The target is a globin-family protein, or possibly one domain of it, from an unclassified Oleiphilus: MGMIESLGSHFDDSYDFILSNDSNFFDSFYTHFFNSSNLIKNAFAYIDMDKQKQMLRESIKHLVKFYCTNKESEYLKTIARHHADKVRADEYMYKLFVDSFIQAIEDTYPNFCEEAALVWRCALKPGIDFMNSYKA

The starting design is a 78-residue minibinder: DDDDDDETPRERRARRKRELRDFIDDLDNEDELLAFAEGLRQAVLRRMGGTEDPDTIFRPRPEELAALLAFLREVLDE

A model of the two together, with the target as the first chain:
């Protein structure tokens, strides 16, 4: 009935969409992400994109779990170190990641709405902040 | 009013964003903001089919609640 239930329902539907095996979400995400910064595009120029999409898919699950529990995550630490090595990850890069994530939902998820955008920004925020803590 | 039935997709998005902003602005105190933060985490956990005990849900401290409110206002004012 209320706002929280609406946000939860939109999260559930969009989460299932994003993680489907045939979702075009991941192609859309990397298109936006690479277009947002030449530094990012160049850092990924020779990377196996199927592996990168697999890593993102797994990272999404860990980010959502971290949002719910705030429990320390060795997986997220590993991913944060990988990004620091490849793209000198910083607060700006993580902002571009989140913006590209939301834009990919908007472009691909048939039921996109502002509730879906809000709940995903909320769900991604704590894990992104955690990973950002590993920059020098 | 009959005009509500002719809302374009763009107008619907703008209205929903205003409604979300109004909801956040109506969180008048720390207890209401905490209830929102905990409730949303619980809704996300339940929708993922988790079996986690509700007692494992993260409970933000006052500083974290203030940061959350600032974040929500920033996101919804764009």
């Amino acid at each position: 009935m209320g706002m929280i239930e609406s946000l939860g329902s939109h999260f559930d539907d969009s989460y299932d969409f994003i993680l489907s095996n045939d979702s075009n979400f991941f192609d859309s995400f990397y298109t936006h992400f690479f277009n947002s910064s030449n530094l990012i595009k160049n850092a990924f120029a020779y990377i196996d994109m199927d592996k990168q999409k697999q890593m993102l898919r797994e990272s999404i699950k860990h980010l959502v779990k971290f949002y719910c529990t705030n429990k320390e995550s060795e997986y997220l630490k590993t991913i944060a170190r990988h990004h620091a090595d490849k793209v000198r990850a910083d607060e700006y890069m993580y902002k571009l990641f989140v913006d590209s994530f939301i834009q990919a939902i908007e472009d691909t998820y048939p039921n996109f709405c502002e509730e879906a955008a809000l709940v995903w920004r909320c769900a991604l925020k704590p894990g992104i902040d955690f990973m950002n803590s590993y920059k020098a | 009013d009959d005009d509500d039935d002719d809302e374009t997709p763009r107008e619907r998005r703008a209205r929903r964003k205003r409604e979300l902003r109004d909801f956040i602005d109506d969180l008048d105190n720390e207890d209401e903001l905490l209830a929102f933060a905990e409730g949303l985490r619980q809704a996300v956990l339940r929708r993922m089919g988790g079996t986690e005990d509700p007692d494992t849900i993260f409970r933000p401290r006052p500083e974290e609640l203030a940061a959350l409110l600032a974040f929500l206002r920033e996101v919804l004012d764009e």

The site is mostly helical. It includes a nonpolar surface formed by the target's Met3, Ile4, Leu7, Phe11, Tyr67, Leu118, Val119 and Cys122, an acidic patch at Glu106, Glu114 and Glu115, and a helix end that runs from Cys68 into a loop at Asn70. The binder meets it with three helices and a loop.

All structures and binding outcomes here come from computation, and none has been measured. Each variant is built on, and compared with, the best design so far, called the parent.

Leu20Met, in the binder's first helix, is expected to leave affinity about the same. Methionine lies against the same target residues as leucine: Met3, Glu114, Glu115 and Leu118. Nearby, the binder's Lys17 loses contact with the target's Glu114. The two side chains are similar in size and both nonpolar, which may make them interchangeable here. The parent keeps leucine.

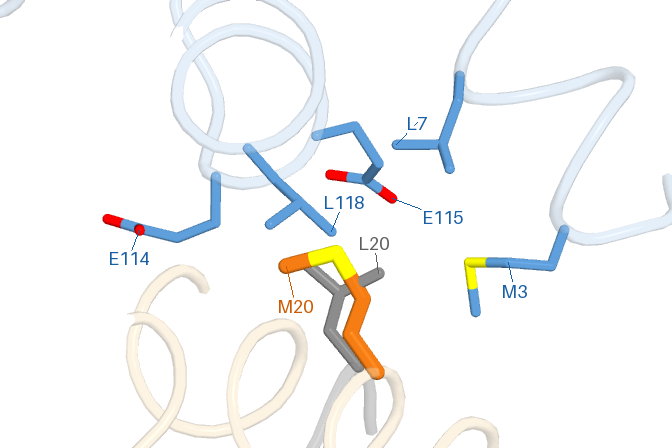
Leu20Met beside the target's Met3, Glu114, Glu115 and Leu118, with the old side chain in gray, the new one in orange and target residues in blue. Only one of the repeated predictions is pictured each time, with dashes for its possible hydrogen bonds; a bond that most other predictions lack is treated as absent in the text.

Phe58Tyr, in the binder's loop, is expected to enhance affinity. Both residues make a backbone-to-backbone hydrogen bond with the target's Cys68 and rest against Thr69 and Asn70. The added hydroxyl may suit these polar neighbours, but it forms no new bond to the target, so the contacts do not explain the gain. This variant becomes the parent.

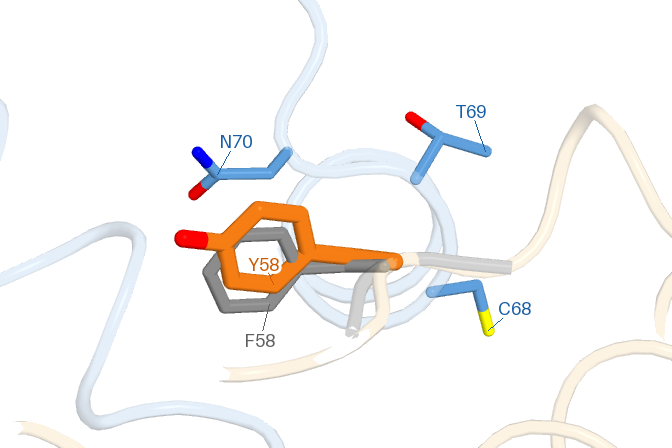
Phe58Tyr with the target's Cys68, Thr69 and Asn70.

With Val75Leu, in the third helix, no appreciable change in affinity is expected. Valine touches the target's Arg121, and the longer leucine does the same without finding another partner. Either seems adequate beside an arginine, whose side chain has a nonpolar stem. Valine stays.

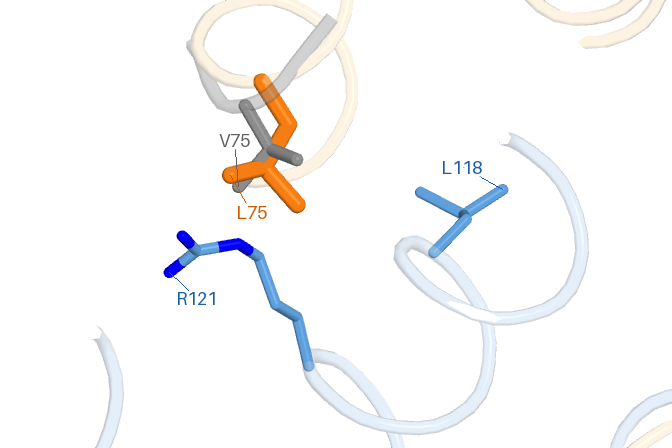
Val75Leu near the target's Leu118 and Arg121.

Leu40Ser, in the second helix, is expected to reduce affinity sharply. Leucine sits among the target's Leu7, Val119 and Cys122. Serine gives up all of these and instead forms a hydrogen bond to the target's Tyr67. That bond is apparently poor compensation for leaving a hydrophobic pocket unfilled, and the mutation is dropped.

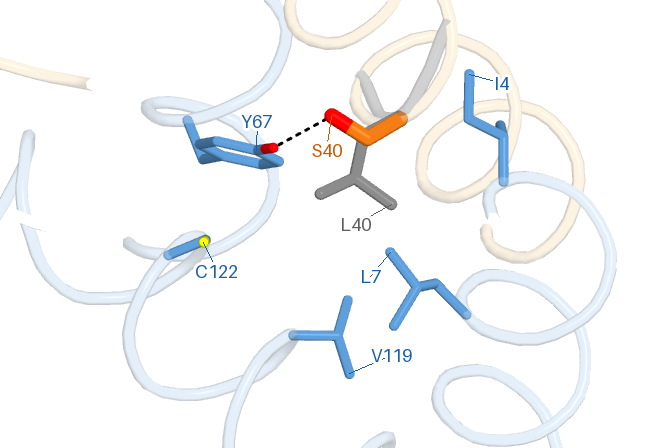
Leu40Ser among the target's Leu7, Tyr67, Val119 and Cys122.

At the next position, Arg41Leu is expected to reduce affinity by a large margin. Arginine lies along the target's Tyr67 and Cys68 and hydrogen-bonds to the backbone of Tyr67. Leucine still touches Tyr67, but loses both the bond and the Cys68 contact. Backbone carbonyls near the end of a helix often lack partners, so a long hydrogen-bond donor plausibly suits this spot. Arginine is retained.

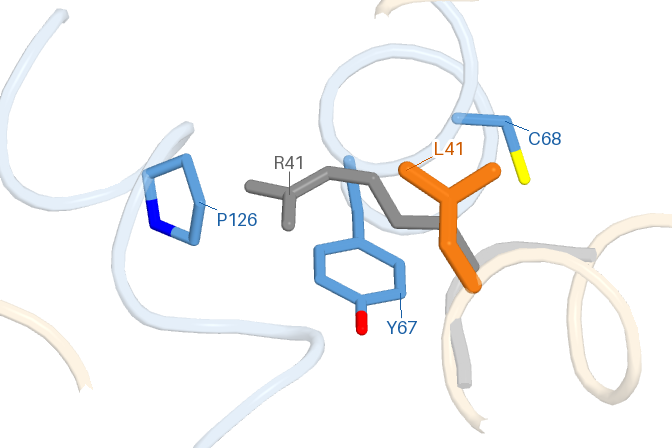
Arg41Leu next to the target's Tyr67 and Cys68.

For Leu40Phe, the expectation is much lower affinity. The ring keeps leucine's contacts with the target's Leu7 and Val119, but exchanges Cys122 for Tyr67. Farther off, the binder's Tyr58 loses its backbone hydrogen bond to the target's Cys68. Hydrophobicity alone seems insufficient at position 40, where a rigid ring may shift the way the binder sits. The parent is unchanged.

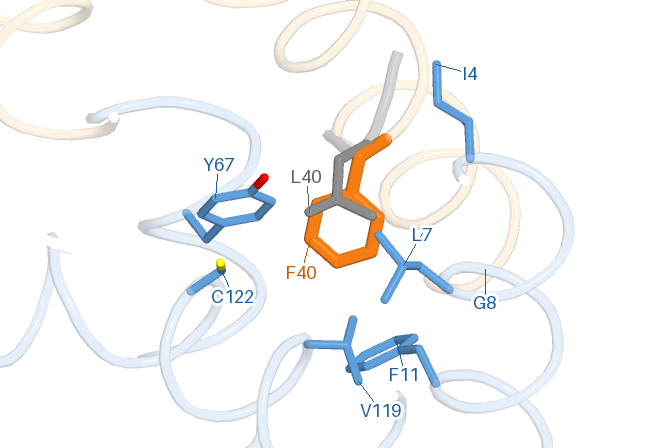
Leu40Phe with the target's Leu7, Tyr67, Val119 and Cys122.

Arg41Tyr is expected to reduce affinity greatly. Tyrosine touches the target's Tyr67 but, like leucine, lacks arginine's backbone hydrogen bond and Cys68 contact.

The surrounding packing also rearranges. The binder's Phe36, Met48 and Leu68 pick up the target's Met3, Cys68 and Cys122, respectively, while the binder's Leu20 and Val44 let go of Leu118 and Cys68. These scattered gains apparently cannot replace what arginine supplies, and the variant is set aside.

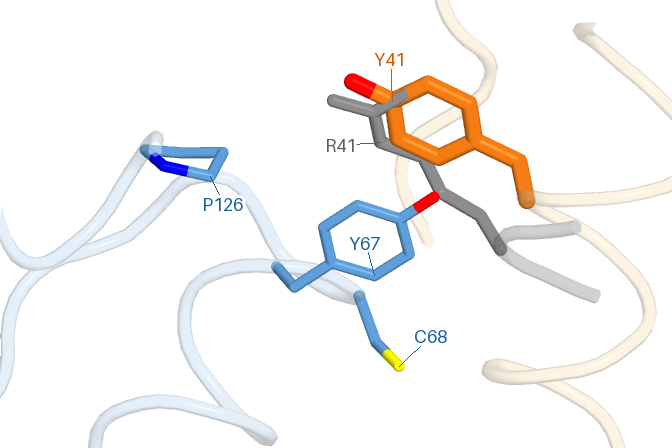
Arg41Tyr beside the target's Tyr67 and Cys68.

A steep reduction in affinity is expected from Leu40Trp. Tryptophan keeps the target's Val119 and Cys122 and adds Phe11 and Tyr67, but loses Leu7. The binder's Leu72 gains the target's Cys122, while the binder's Arg41 comes away from Cys68. Touching more residues need not mean fitting better: as with phenylalanine, the ring is probably the wrong size and shape for the pocket. Leucine remains.

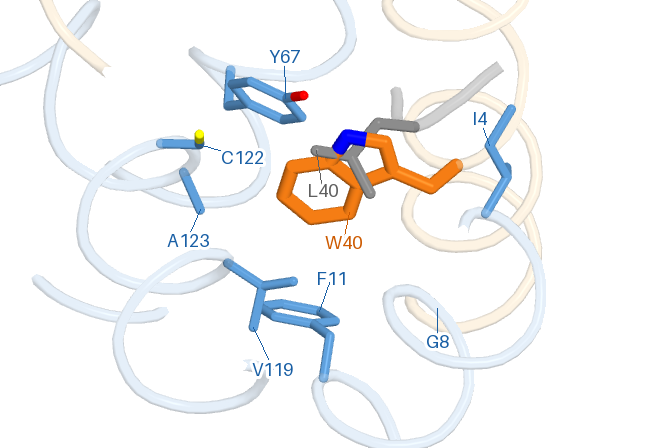
Leu40Trp among the target's Phe11, Tyr67, Val119 and Cys122.

Back in the first helix, Lys17Gln is expected to reduce affinity. Both side chains rest against the target's Glu114, and the only contact lost is a distant one, between the binder's Leu76 and the target's Leu118. Lysine makes no salt bridge here, but its positive charge may still help near the acidic patch. The parent keeps it.

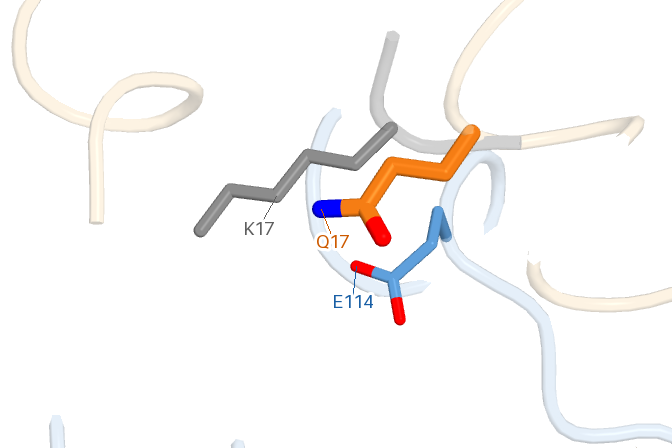
Lys17Gln alongside the target's Glu114.

Phe71Leu, in the third helix, is expected to reduce affinity substantially. Phenylalanine lies against the target's Arg121 and Lys125, whereas leucine keeps Lys125 and trades Arg121 for Cys122. An aromatic face can pair well with long, positively charged side chains, which may be part of its value.

There are distant changes too. The binder's Arg41 moves its hydrogen bond from the backbone of the target's Tyr67 to that of Cys68, and the binder's Tyr58 loses its bond to Cys68 and its contact with Thr69. The ring may therefore also help position the binder, and it stays.

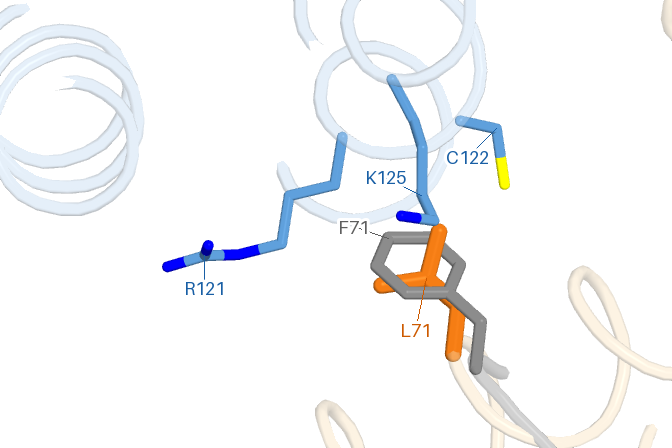
Phe71Leu with the target's Arg121, Cys122 and Lys125.

Leu40Glu is expected to reduce affinity severely. Glutamate touches only the target's Tyr67, abandoning Leu7, Val119 and Cys122. A charged group is costly to bury in nonpolar surroundings. Together with serine and the two aromatic residues, this suggests that the pocket selects for both hydrophobicity and shape. The mutation is not kept.

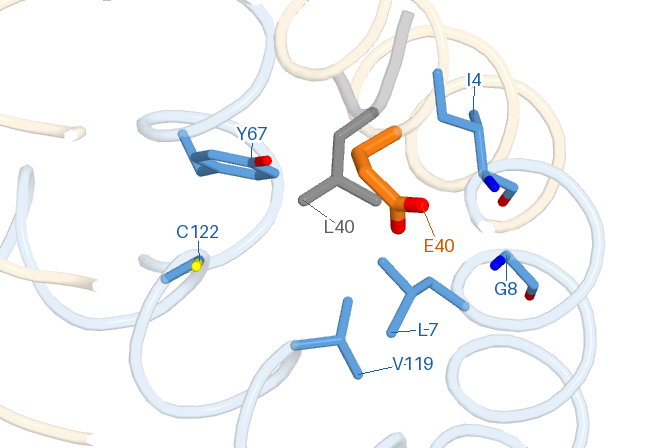
Leu40Glu near the target's Leu7, Tyr67, Val119 and Cys122.

Lower affinity is expected for Leu45Val, in the second helix. Valine touches the target's Cys68 just as leucine does, but the hydrogen bonds around it change. The side chain of the binder's Arg41 switches from the backbone of the target's Tyr67 to that of Cys68, while Arg41's own backbone bonds to Tyr67. The binder's Tyr58 loses its bond to Cys68 and its contact with Thr69. The shorter side chain may let this region settle less favorably, and leucine is retained.

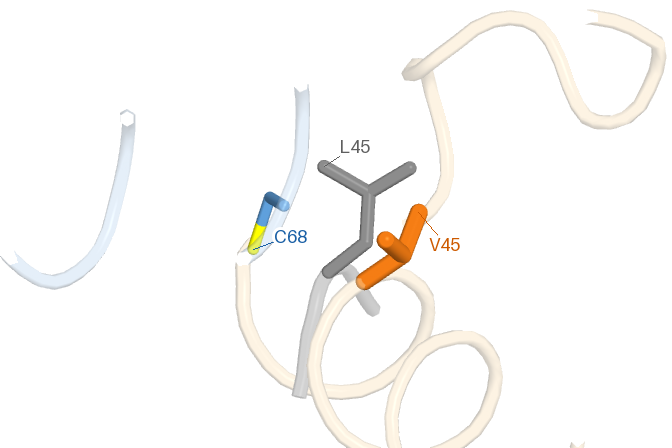
Leu45Val against the target's Cys68.

Arg41Ile is expected to reduce affinity, though less than leucine or tyrosine at this position. Isoleucine preserves arginine's packing against the target's Tyr67 and Cys68, but cannot make the hydrogen bond. All three replacements lack that bond, and the two that fare worst also lose Cys68, suggesting that the bond and the packing each contribute. Arginine stays in the parent.

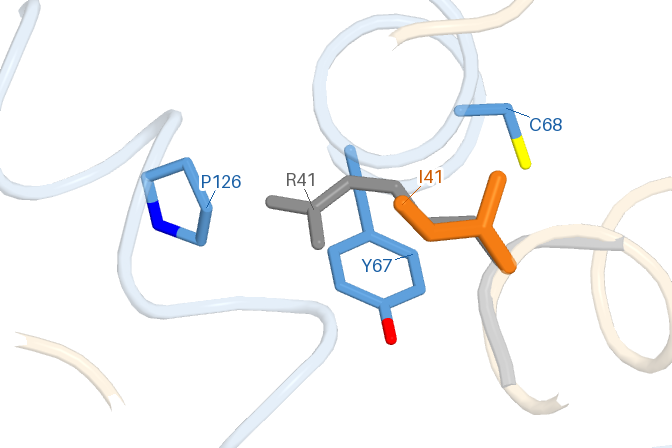
Arg41Ile beside the target's Tyr67 and Cys68.

Met48Ile, farther along the second helix, is expected to enhance affinity. In the parent, methionine touches only the target's Val64. Isoleucine keeps that contact and also meets Phe11, Tyr15 and Lys65. Its compact, branched shape probably fits between the target's helices more snugly than flexible methionine does. This variant becomes the parent, carrying both Tyr58 and Ile48.

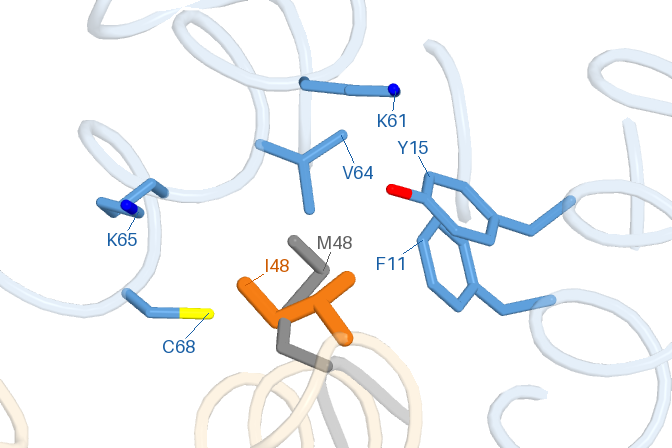
Met48Ile among the target's Phe11, Tyr15, Val64 and Lys65.

One helical turn away, Val44Ile is expected to reduce affinity. Both residues pack against the target's Phe11, Tyr67 and Cys68, and the only addition is a remote contact between the binder's Arg13 and the target's Phe112. The contacts offer no clear explanation, although the extra carbon may crowd a space that valine already fills. Valine is kept.

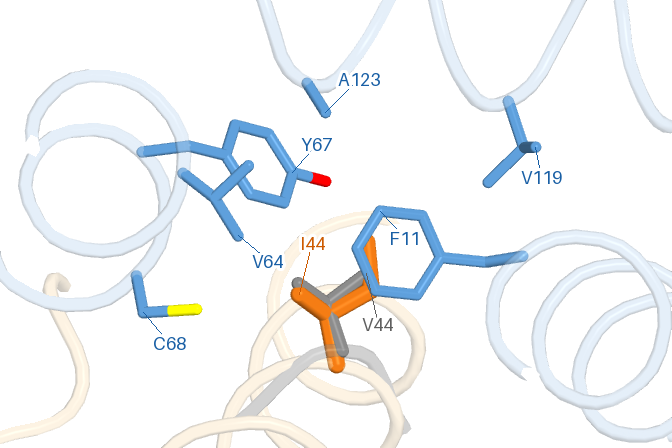
Val44Ile with the target's Phe11, Tyr67 and Cys68.

Affinity is expected to hold roughly steady with Arg47Lys, also in the second helix. In the current parent, arginine lies along the target's Phe11, Asp12 and Tyr15 and forms a salt bridge with Asp16. Lysine reproduces all of this, and the binder's Arg13 gains a contact with the target's Phe112. A long side chain with a positive tip seems to suffice. The parent retains arginine.

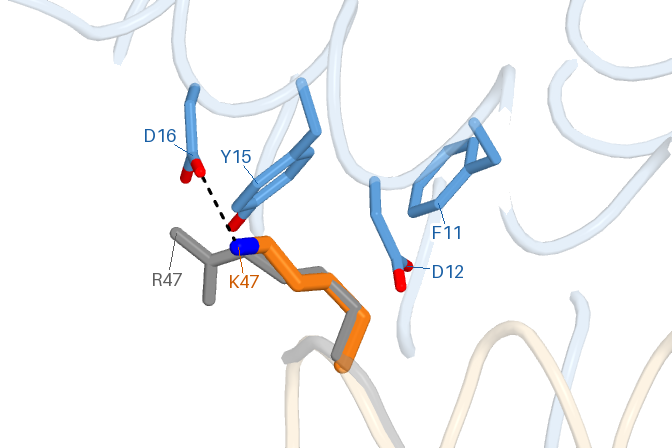
Arg47Lys near the target's Phe11, Asp12, Tyr15 and Asp16.

Ile57Val, in the loop, is expected to have essentially no effect on affinity. Either side chain only grazes the target's Cys68, so removing a carbon probably costs little at the interface. Isoleucine stays.

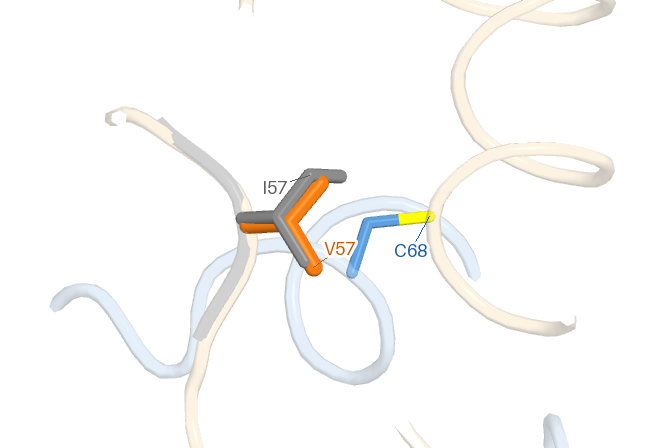
Ile57Val near the target's Cys68.

The best design overall carries Phe58Tyr and Met48Ile. It is expected to have much higher affinity than the starting design, and its interface is predicted with confidence.

Its sequence is: DDDDDDETPRERRARRKRELRDFIDDLDNEDELLAFAEGLRQAVLRRIGGTEDPDTIYRPRPEELAALLAFLREVLDE

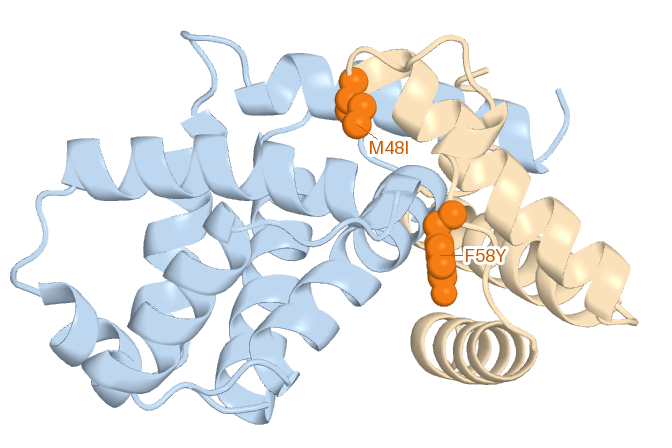
The final complex, with the target in pale blue, the binder in pale orange and the side chains that differ from the start as orange spheres.

For this target, the predictions favor a second helix with closely fitted aliphatic side chains. Leucine at binder position 40 fills the pocket formed by the target's Leu7, Val119 and Cys122. Valine is preferred to isoleucine at 44, leucine to valine at 45, and isoleucine to methionine at 48, where it reaches the target's Phe11, Tyr15, Val64 and Lys65.

Around that core, they favor arginine at binder position 41, which both packs against the target's Tyr67 and Cys68 and bonds to the Tyr67 backbone. They also favor tyrosine at 58 beside the target's Thr69 and Asn70, phenylalanine at 71 against Arg121 and Lys125, and lysine at 17 near Glu114. Binder positions 20, 47, 57 and 75 tolerate the conservative exchanges tried. The binder's Arg13 forms salt bridges with the target's Glu106 and Glu114, but its importance is untested.

The changes to avoid, on these predictions, are small polar, charged or aromatic residues at binder position 40, loss of the arginine at 41, and loss of the ring at 71. Even a one-carbon change at 44 or 45 is expected to reduce affinity, so this part of the target appears to need a precise fit.